Client: The target is a polymerase nucleotidyl transferase domain-containing protein from unclassified Betaproteobacteria, and the binder is a nanobody. Both are numbered sequentially along the chain shown, not by an antibody scheme.
Target sequence: MRAQVLAQKPLLRAVAARHGVRSLALFGSAARGEARAASDLDFLVELEEGRSLVDLVGVKQDLEALFGRPVDAFTRASLRPEVRAAARADLVRII
Starting nanobody: QVQLVESGGGLVQPGRSLRLSCAASGYKEQNYYSAWYRQAPGKQRELVASIISDDLTGYADSVKGRFTISRDNGKNTVYLQMNSLKPEDTAVYYCNVQFTSYWGQGTQVTVSS

Modelled complex:
């Protein structure tokens, strides 16, 4: 799953440009290479200044359309501190 | 059951254009991931262009500015307009939708003097 996500970098850049995304990273089981075919994909999203939760929802929706499976899109602030620390170890930076 | 049929390939001189078509049957969805890949002899299959919607497209660096992916949802068809063709574009071109494991026969594009 990780390699499949990274192969889509050109389209992921277009999604990022559309919604004002400063950085995009994969984390969790997909980043560790442990995701099953039906597993959710977890992304850490840093939005540009002046963007809102509407843009985050837009990112989630476009990524779900791209990958055809559930996507969770988080900001750093929306993660619990212990999850944020664990995610840092797993991060696969895409943008 | 989804079936994919590529067409529009041929033998052309450098600098010419071709338009590939991919007819997808068994899909009723709008705005779904579609892509064109290509494979030259002895090389791995590579992503050429991808699309989710009319304004959300991605291109490999080697084709950006020359190729355009588009989709006609009314005909359930994905297109690849290939302009300014070069010998290095010679390959079998395949379409794929929603990362299905099924691949068609592809369509041969040969660019030669």
């Amino acid at each position: 799953m990780r390699a499949q996500v990274l192969a889509q970098k050109p389209l992921l850049r277009a999604v990022a440009a559309r919604h004002g995304v400063r950085s995009l990273a994969l984390f969790g089981s997909a980043a560790r290479g442990e995701a099953r075919a039906a597993s959710d994909l977890d992304f850490l999203v840093e939005l540009e200044e002046g963007r809102s939760l509407v843009d985050l929802v837009g990112v989630k929706q476009d990524l779900e359309a791209l990958f055809g499976r559930p996507v969770d899109a988080f900001t750093r602030a929306s993660l619990r501190p212990e999850v944020r620390a664990a995610a840092r170890a797993d991060l696969v930076r895409i943008i | 059951q989804v079936q994919l049929v590529e067409s529009g390939g041929g033998l052309v001189q450098p600098g010419r254009s071709l338009r590939l078509s991919c007819a997808a049957s068994g899909y009723k969805e709008q705005n779904y991931y579609s892509a064109w890949y290509r494979q030259a002899p002895g090389k791995q299959r590579e992503l050429v262009a991808s699309i989710i919607s009319d304004d959300l497209t991605g291109y490999a660096d080697s084709v950006k500015g020359r190729f355009t992916i588009s989709r006609d949802n009314g005909k359930n068809t994905v297109y690849l307009q290939m302009n300014s063709l070069k010998p290095e574009d010679t390959a079998v071109y395949y379409c794929n939708v929603q990362f299905t494991s099924y691949w068609g026969q592809g369509t041969q594009v040969t660019v030669s003097s």
Where do the two meet?

Consultant: On a largely greasy, helical face of the target. In the starting model, the binder's Tyr33, in CDR1, hydrogen-bonds to the target's Gln8 and packs on Gln8, Leu11 and Leu66. From CDR2, Ile52 covers Leu11 and Leu66, Leu56 lies against Ala14, Val15, Arg18 and Asp62, and Asp55 forms a salt bridge with Arg18. Phe99, in CDR3, packs on Gln4, Gln8, Leu66 and Phe67. Structures and binding outcomes here are all computed; none has been measured.

Client: The start is the first baseline. What happens with leucine 56 to isoleucine in CDR2 and serine 101 to glycine in CDR3?

Consultant: Predicted binding is reduced, so the baseline stays as it is. Leu56 touches Ala14, Val15, Arg18 and Asp62; Ile56 keeps only Ala14 and Arg18, although Ile52 picks up Asp62. Residue 101 has no steady target contact either way. The thinner packing at 56 may contribute, but the replacements were made together.

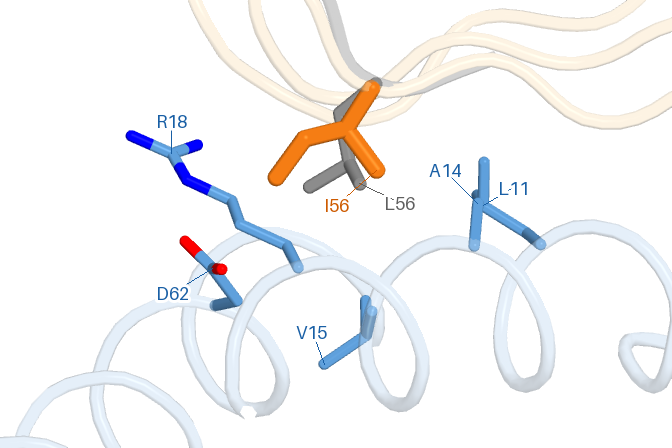
Leucine 56 to isoleucine near the target's Leu11, Ala14, Val15, Arg18 and Asp62 (old side chain gray, new one orange, target residues blue). Here and below, any dashes link polar atoms that lie close in one sampled model; only those that persist from model to model count as bonds in the text.

Client: Next, aspartate 55 to methionine in CDR2, with phenylalanine 99 to leucine in CDR3. Asp55 holds the salt bridge to the target's Arg18.

Consultant: This mutant comes out ahead in the prediction and becomes the baseline. On paper it gives things up: Met55 has no steady contact, and Leu99 keeps Leu66 and Phe67 but loses Gln4 and Gln8. Elsewhere, the binder's Tyr37 gains a hydrogen bond to Gln8 and its Leu47 packs on Pro10. Those gains may compensate, but the contacts don't settle which replacement helps.

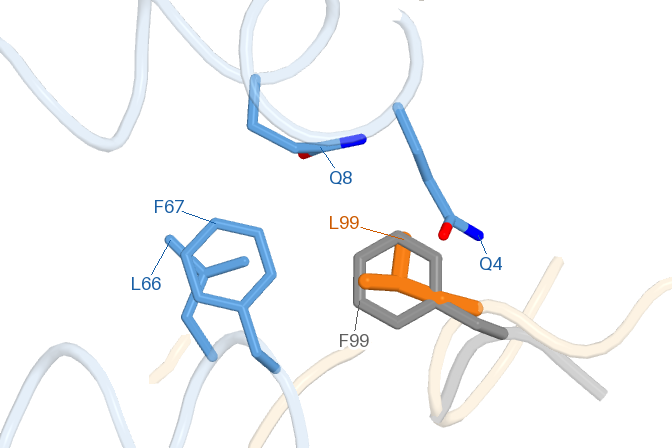
Phenylalanine 99 to leucine beside the target's Gln4, Gln8, Leu66 and Phe67.

Client: From that baseline, take serine 50 to aspartate and tyrosine 59 to aspartate, both in CDR2.

Consultant: Predicted affinity falls sharply, and the baseline is kept. Before the change, Ser50 packs on the target's Leu11 and Tyr59 only grazes Pro10. The mutant has no reliably modelled interface, so its new contacts can't be read. A likely reason is that acidic side chains are costly to bury against greasy residues; the pair doesn't show which one matters more.

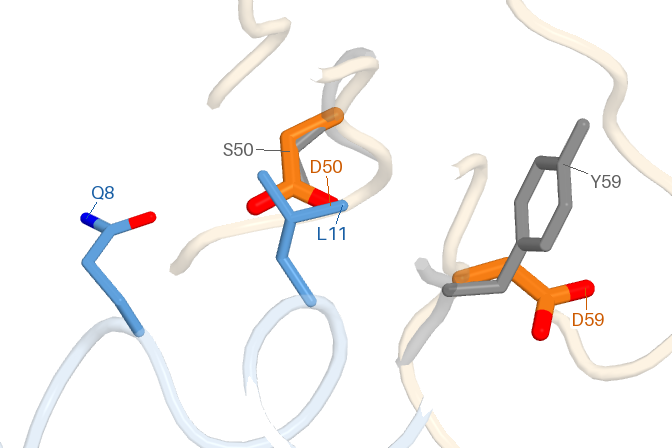
Serine 50 and tyrosine 59 to aspartate, laid onto the earlier design's pose, with the target's Gln8 and Leu11.

Client: What about tyrosine 59 to valine, together with leucine 99 to tyrosine?

Consultant: It comes out behind in the prediction, so Tyr59 and Leu99 remain. Tyr99 still packs on Leu66 and Phe67 and even adds a hydrogen bond to the backbone of Leu66, while Val59 touches Pro10 as lightly as tyrosine did. Ser50 also gains a hydrogen bond to Gln8. Against that, Tyr33 loses Leu11, Tyr37 loses its hydrogen bond to Gln8, and Leu47 leaves Pro10. Those losses nearby may outweigh the gains.

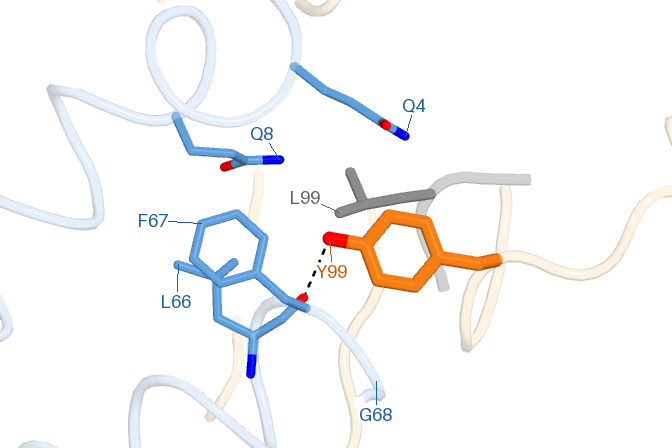
Leucine 99 to tyrosine, with the target's Gln4, Gln8, Leu66, Phe67 and Gly68.

Client: Serine 50 to aspartate again, now paired with serine 53 to proline, also in CDR2?

Consultant: This mutant is predicted to be badly damaging, and the baseline is unchanged. Ser50 sits on Leu11, whereas Ser53 has only a slight touch on Arg18. Once more the model offers no trustworthy placement. Asp50 is common to both failures, which fits a poor match between a negative charge and Leu11, though proline's rigidity could also contribute here.

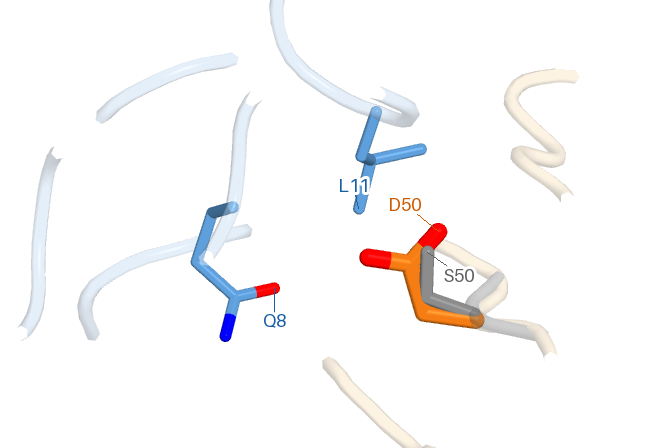
Serine 50 to aspartate, laid onto the earlier design's pose, near the target's Gln8 and Leu11.

Client: Then glycine 58 to phenylalanine in CDR2, with leucine 99 to threonine in CDR3.

Consultant: Predicted binding is greatly reduced, and neither replacement is carried forward. Gly58 lies lightly against Pro10 and Leu11, and Leu99 packs on Leu66 and Phe67. No dependable interface is modelled for the mutant. Phenylalanine may be too bulky for the tight spot at 58, and threonine offers less greasy surface at 99; the two effects can't be separated.

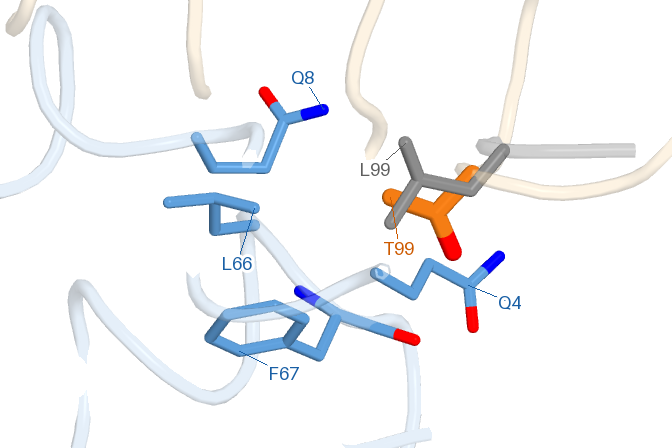
Leucine 99 to threonine, laid onto the earlier design's pose, with the target's Gln4, Gln8, Leu66 and Phe67.

Client: Could larger aromatics work in CDR2: isoleucine 52 to phenylalanine and leucine 56 to tryptophan?

Consultant: The pair is predicted to weaken binding severely, so Ile52 and Leu56 stay. Ile52 packs on Leu11 and Leu66, and Leu56 on Ala14, Val15, Arg18 and Asp62. With both enlarged, the interface is no longer modelled with confidence. Excess bulk where the fit is already close is a plausible cause, but the blame can't be divided.

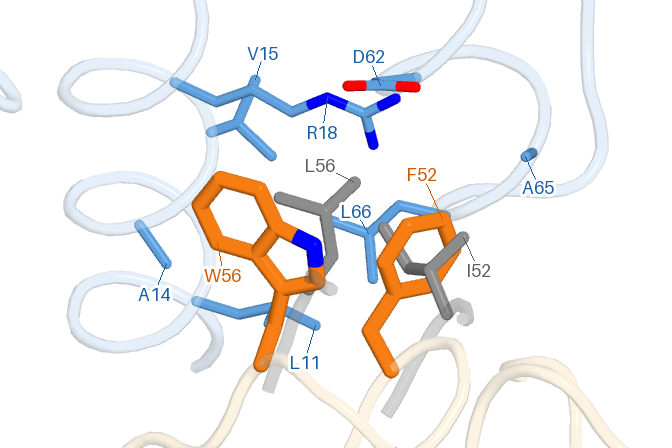
Isoleucine 52 to phenylalanine and leucine 56 to tryptophan, around the target's Leu11, Ala14, Val15, Arg18, Asp62, Ala65 and Leu66.

Client: And the opposite at 56: leucine 56 to glycine, with isoleucine 51 to leucine?

Consultant: Predicted affinity drops a long way, and the baseline holds. Ile51 has only a marginal touch on Leu11, while Leu56 covers Ala14, Val15, Arg18 and Asp62. The mutant's pose is too uncertain to read. Glycine has no side chain to cover that patch, which probably matters, though the change at 51 came along with it.

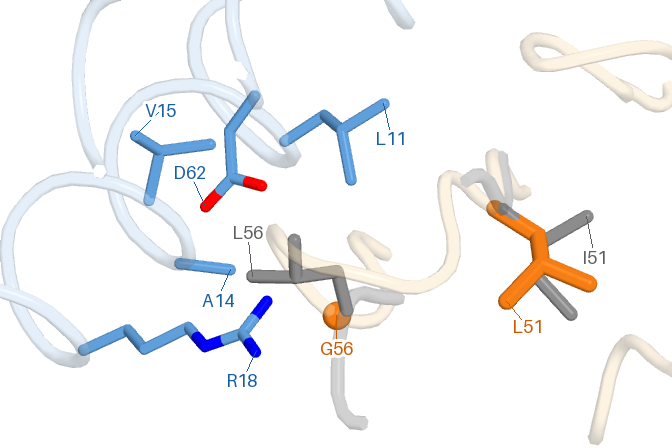
Leucine 56 to glycine and isoleucine 51 to leucine, laid onto the earlier design's pose, with the target's Leu11, Ala14, Val15, Arg18 and Asp62.

Client: Now two basic residues: isoleucine 51 to arginine and tyrosine 59 to lysine.

Consultant: Predicted binding is essentially unchanged, so the baseline remains. Arg51 touches Leu11 as faintly as isoleucine did, and Lys59 does the same at Pro10. Both positions seem to lie at the margin of the contact, where long, charged side chains may be able to reach solvent.

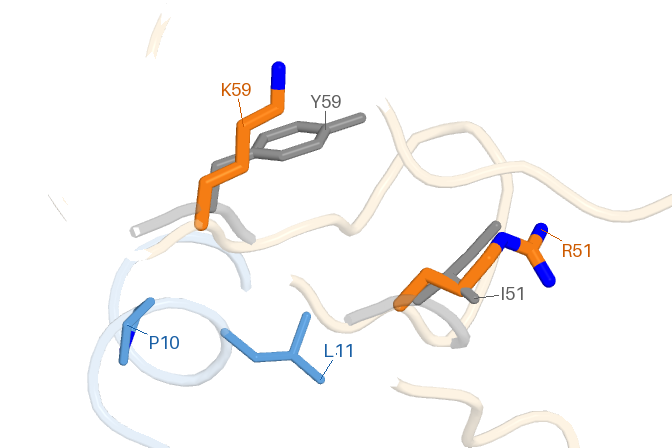
Isoleucine 51 to arginine and tyrosine 59 to lysine, with the target's Pro10 and Leu11.

Client: In CDR1, what do tyrosine 32 to phenylalanine and tyrosine 33 to isoleucine do together?

Consultant: They are predicted to be strongly damaging, and both tyrosines stay. Tyr32 packs on Ala65; Tyr33 hydrogen-bonds to Gln8 and packs on Gln8, Leu11 and Leu66. The mutant yields no confident interface. Isoleucine lacks both the aromatic ring and the hydroxyl at 33, so either loss could matter, and the part played by Phe32 is unknown.

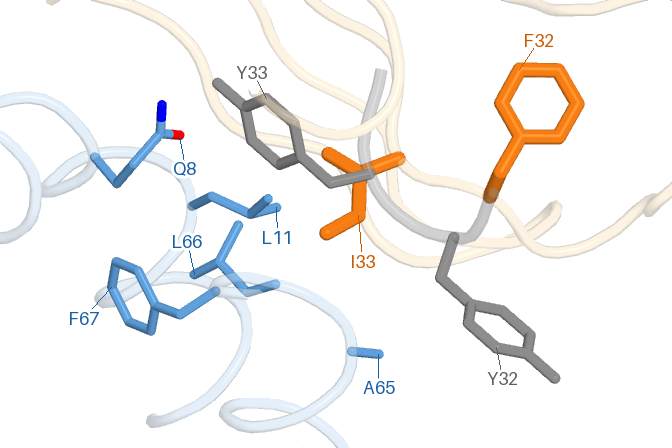
Tyrosine 32 to phenylalanine and tyrosine 33 to isoleucine, beside the target's Gln8, Leu11, Ala65, Leu66 and Phe67.

Client: Back in CDR3: leucine 99 to tryptophan and threonine 100 to asparagine?

Consultant: This mutant is predicted to strengthen binding and becomes the new baseline. Leu99 reaches only Leu66 and Phe67, whereas Trp99 spreads over Met1, Gln4, Val5, Gln8, Leu66 and Phe67. Asn100 adds a faint touch on Gln4, and Leu47 loses Pro10. The broad aromatic surface of tryptophan is the likeliest source of the gain, though asparagine arrived with it.

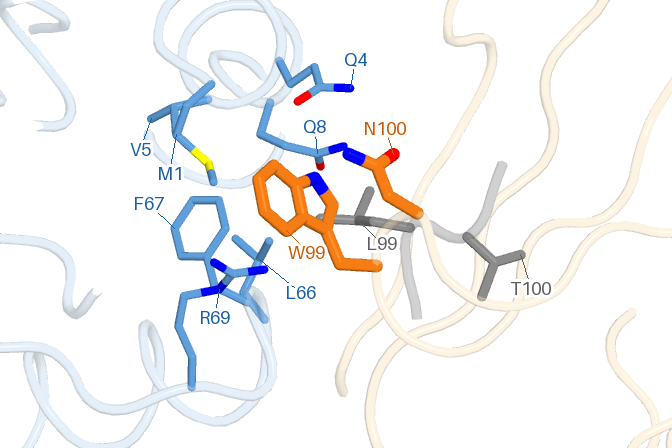
Leucine 99 to tryptophan and threonine 100 to asparagine, near the target's Met1, Gln4, Val5, Gln8, Leu66, Phe67 and Arg69.

Client: On that baseline, try tyrosine 33 to phenylalanine with leucine 56 to isoleucine.

Consultant: The pair is tolerated, with predicted binding about level, so the baseline keeps Tyr33 and Leu56. Phe33 loses the hydrogen bond to Gln8 but still packs on Gln8, Leu11 and Leu66. Ile56 holds all of leucine's contacts and adds Leu11. Ser50 gains a hydrogen bond to Gln8, Leu47 reaches Pro10 and Asn100 packs on Gln4, while Ile52 loses Ala65 and Trp99 loses Gln8. Gains and losses may roughly cancel.

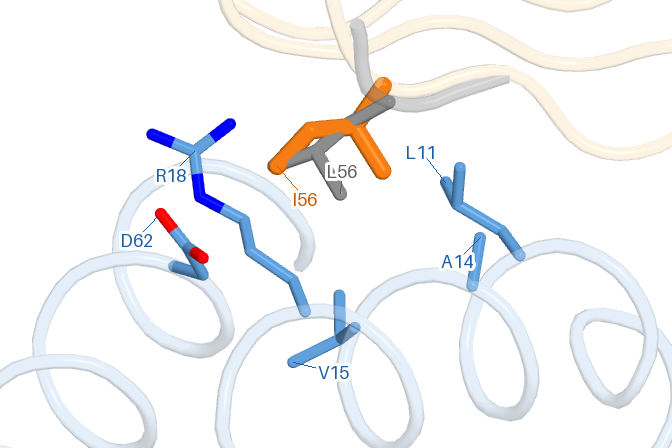
Leucine 56 to isoleucine, with the target's Leu11, Ala14, Val15, Arg18 and Asp62.

Client: What if acids go into CDR2 at leucine 56 and glycine 58, both to aspartate?

Consultant: Predicted affinity collapses, and the baseline is untouched. Leu56 packs on Ala14, Val15, Arg18 and Asp62, and Gly58 brushes Pro10 and Leu11. The model can't place the mutant reliably. Two negative charges suit this mostly greasy surface poorly, and Asp56 would also sit near the target's own Asp62, but the pair doesn't rank the two faults.

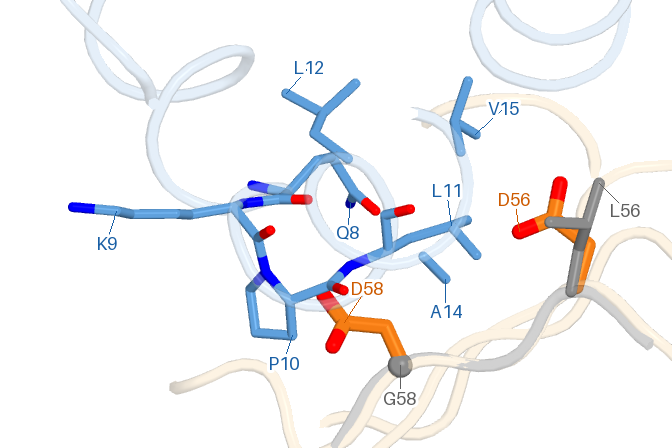
Leucine 56 and glycine 58 to aspartate, laid onto the earlier design's pose, with the target's Gln8, Lys9, Pro10, Leu11, Leu12, Ala14 and Val15.

Client: Consider tyrosine 32 to isoleucine in CDR1, with isoleucine 51 to glycine in CDR2.

Consultant: It comes out behind in the prediction, leaving the baseline in place. The direct contacts survive: Ile32 still packs on Ala65 and Gly51 still grazes Leu11. The differences lie nearby, where Tyr37 loses its hydrogen bond to Gln8, Ile52 loses Leu11 and Leu56 loses Asp62, against a new hydrogen bond from Ser50 to Gln8. Glycine's flexibility may loosen CDR2, but that remains a guess.

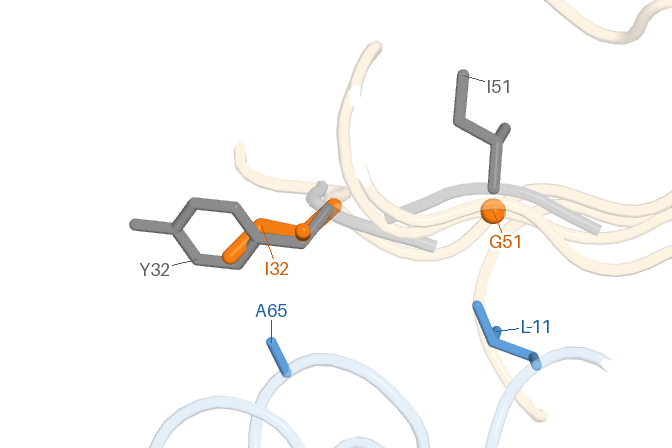
Tyrosine 32 to isoleucine and isoleucine 51 to glycine, near the target's Leu11 and Ala65.

Client: How does leucine 56 to isoleucine fare alongside tryptophan 99 to leucine?

Consultant: Predicted binding is reduced, so Leu56 and Trp99 stay. Ile56 keeps all four of leucine's contacts, but Leu99 retains only Gln8 and Phe67 of tryptophan's six, and Tyr32 loses Ala65. The smaller side chain at 99 is the more probable weakness, since the contacts at 56 are intact.

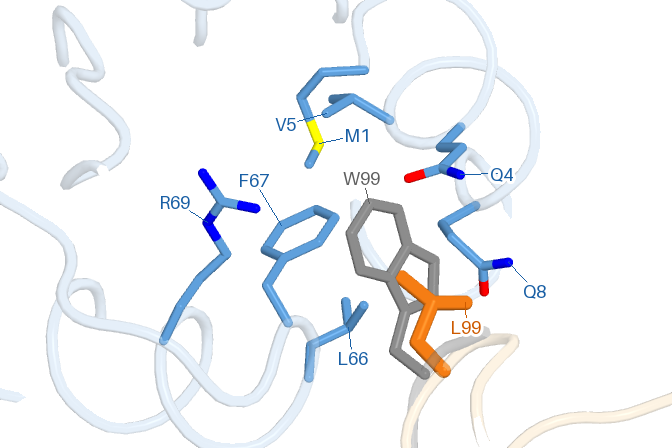
Tryptophan 99 to leucine, with the target's Met1, Gln4, Val5, Gln8, Leu66, Phe67 and Arg69.

Client: Is isoleucine 51 to valine workable with glycine 58 to aspartate?

Consultant: The mutant is predicted to bind far more weakly, and the baseline stands. Both original residues make only light contacts, Ile51 with Leu11 and Gly58 with Pro10 and Leu11, yet no credible interface emerges. Isoleucine to valine is a mild change, so the charged, larger side chain at 58 is the stronger suspect, though this isn't isolated.

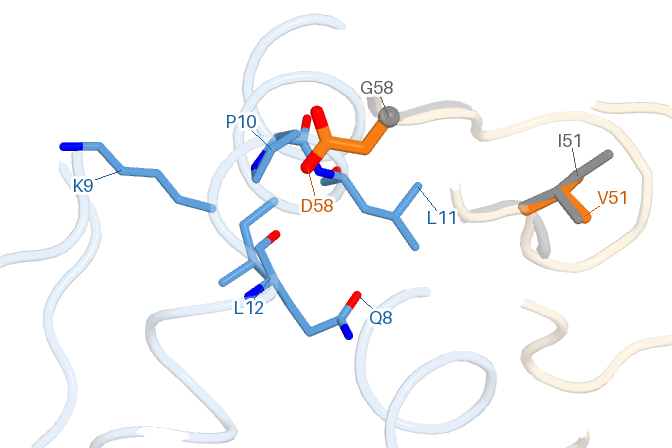
Isoleucine 51 to valine and glycine 58 to aspartate, laid onto the earlier design's pose, with the target's Gln8, Lys9, Pro10, Leu11 and Leu12.

Client: Tyrosine 33 to phenylalanine once more, this time with aspartate 54 to serine in CDR2.

Consultant: Predicted binding is improved, and this mutant is the new baseline. Phe33 gives up the hydrogen bond to Gln8 but keeps its packing on Gln8, Leu11 and Leu66. Ser50 now hydrogen-bonds to Gln8, Leu47 packs on Pro10 and Asn100 packs on Gln4. Residue 54 has no steady contact before or after, so its share is unclear; removing a negative charge near a greasy surface may help.

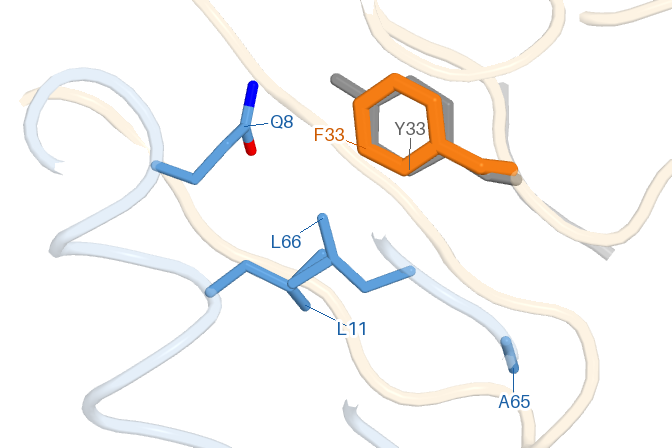
Tyrosine 33 to phenylalanine, beside the target's Gln8, Leu11, Ala65 and Leu66.

Client: And two prolines, at phenylalanine 33 and isoleucine 52?

Consultant: They are predicted to be severely damaging, and the baseline is retained. Phe33 packs on Gln8, Leu11 and Leu66, and Ile52 on Leu11, Asp62 and Leu66. The mutant has no interface the model can vouch for. Proline is rigid and covers less surface than either original residue, a plausible double cost.

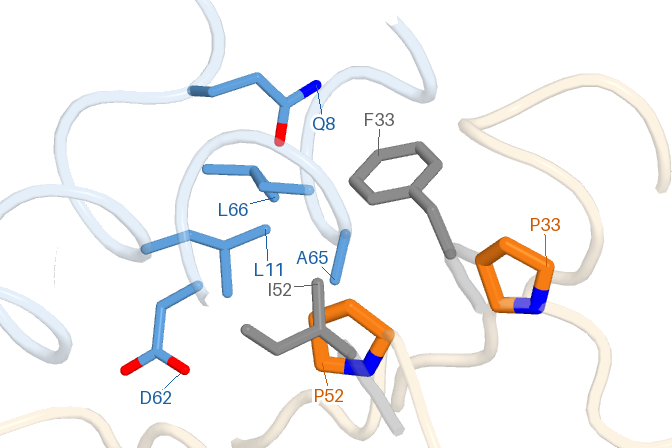
Phenylalanine 33 and isoleucine 52 to proline, with the target's Gln8, Leu11, Asp62, Ala65 and Leu66.

Client: Which design finishes best?

Consultant: The one with phenylalanine 33 and serine 54. It differs from the start at five positions, Phe33, Ser54, Met55, Trp99 and Asn100, and is predicted to bind far better than the start, with a confidently modelled interface.
Final nanobody: QVQLVESGGGLVQPGRSLRLSCAASGYKEQNYFSAWYRQAPGKQRELVASIISSMLTGYADSVKGRFTISRDNGKNTVYLQMNSLKPEDTAVYYCNVQWNSYWGQGTQVTVSS

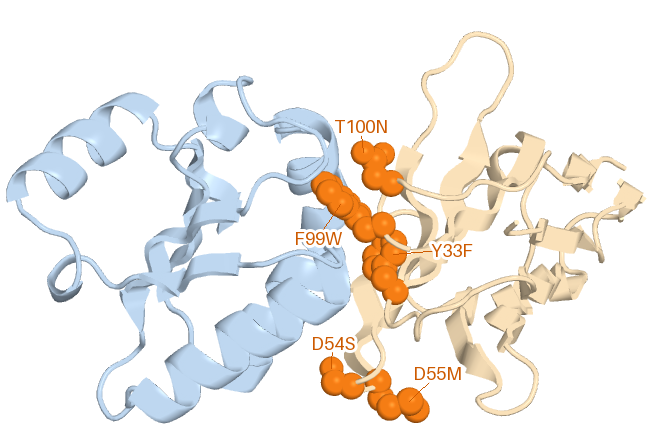
The whole final complex, target pale blue and binder pale orange, with the side chains that differ from the start as orange spheres.

Client: So what does this target want from a binder?

Consultant: The predictions favor a greasy, well-fitted surface. At 99, a broad aromatic looks best: tryptophan covers the target from Met1 to Val5 and across Leu66 to Arg69, and the mutants with leucine, tyrosine or threonine in the baseline's place never come out ahead of it or of the leucine they replace. Size alone isn't the rule, since leucine arrived in a better mutant than phenylalanine, alongside Met55.

At 33, an aromatic ring seems to matter more than the hydroxyl. Phenylalanine is tolerated or better, while isoleucine and proline appear only in failed pairs. At 52, isoleucine fits against Leu11, Asp62 and Leu66; phenylalanine and proline each fail in company. At 56, a medium-sized greasy side chain is favored. Leucine is the safest, isoleucine gives mixed results, and tryptophan, glycine and aspartate all occur in heavily damaged pairs.

Small residues suit 50 and 58. Serine 50 can hydrogen-bond to Gln8, and aspartate there fails with two different partners; glycine 58 gives way to neither phenylalanine nor aspartate without a large predicted loss. The margins at 51 and 59 accept arginine and lysine together, but that is no license for every change there.

The things to avoid are acids facing the greasy patch, oversized side chains in CDR2, and proline at 33 and 52. The salt bridge from Asp55 to Arg18 appears dispensable, since the mutant that loses it is still predicted to improve. Most replacements were made in pairs, so these remain leanings of the model, to be tested one position at a time.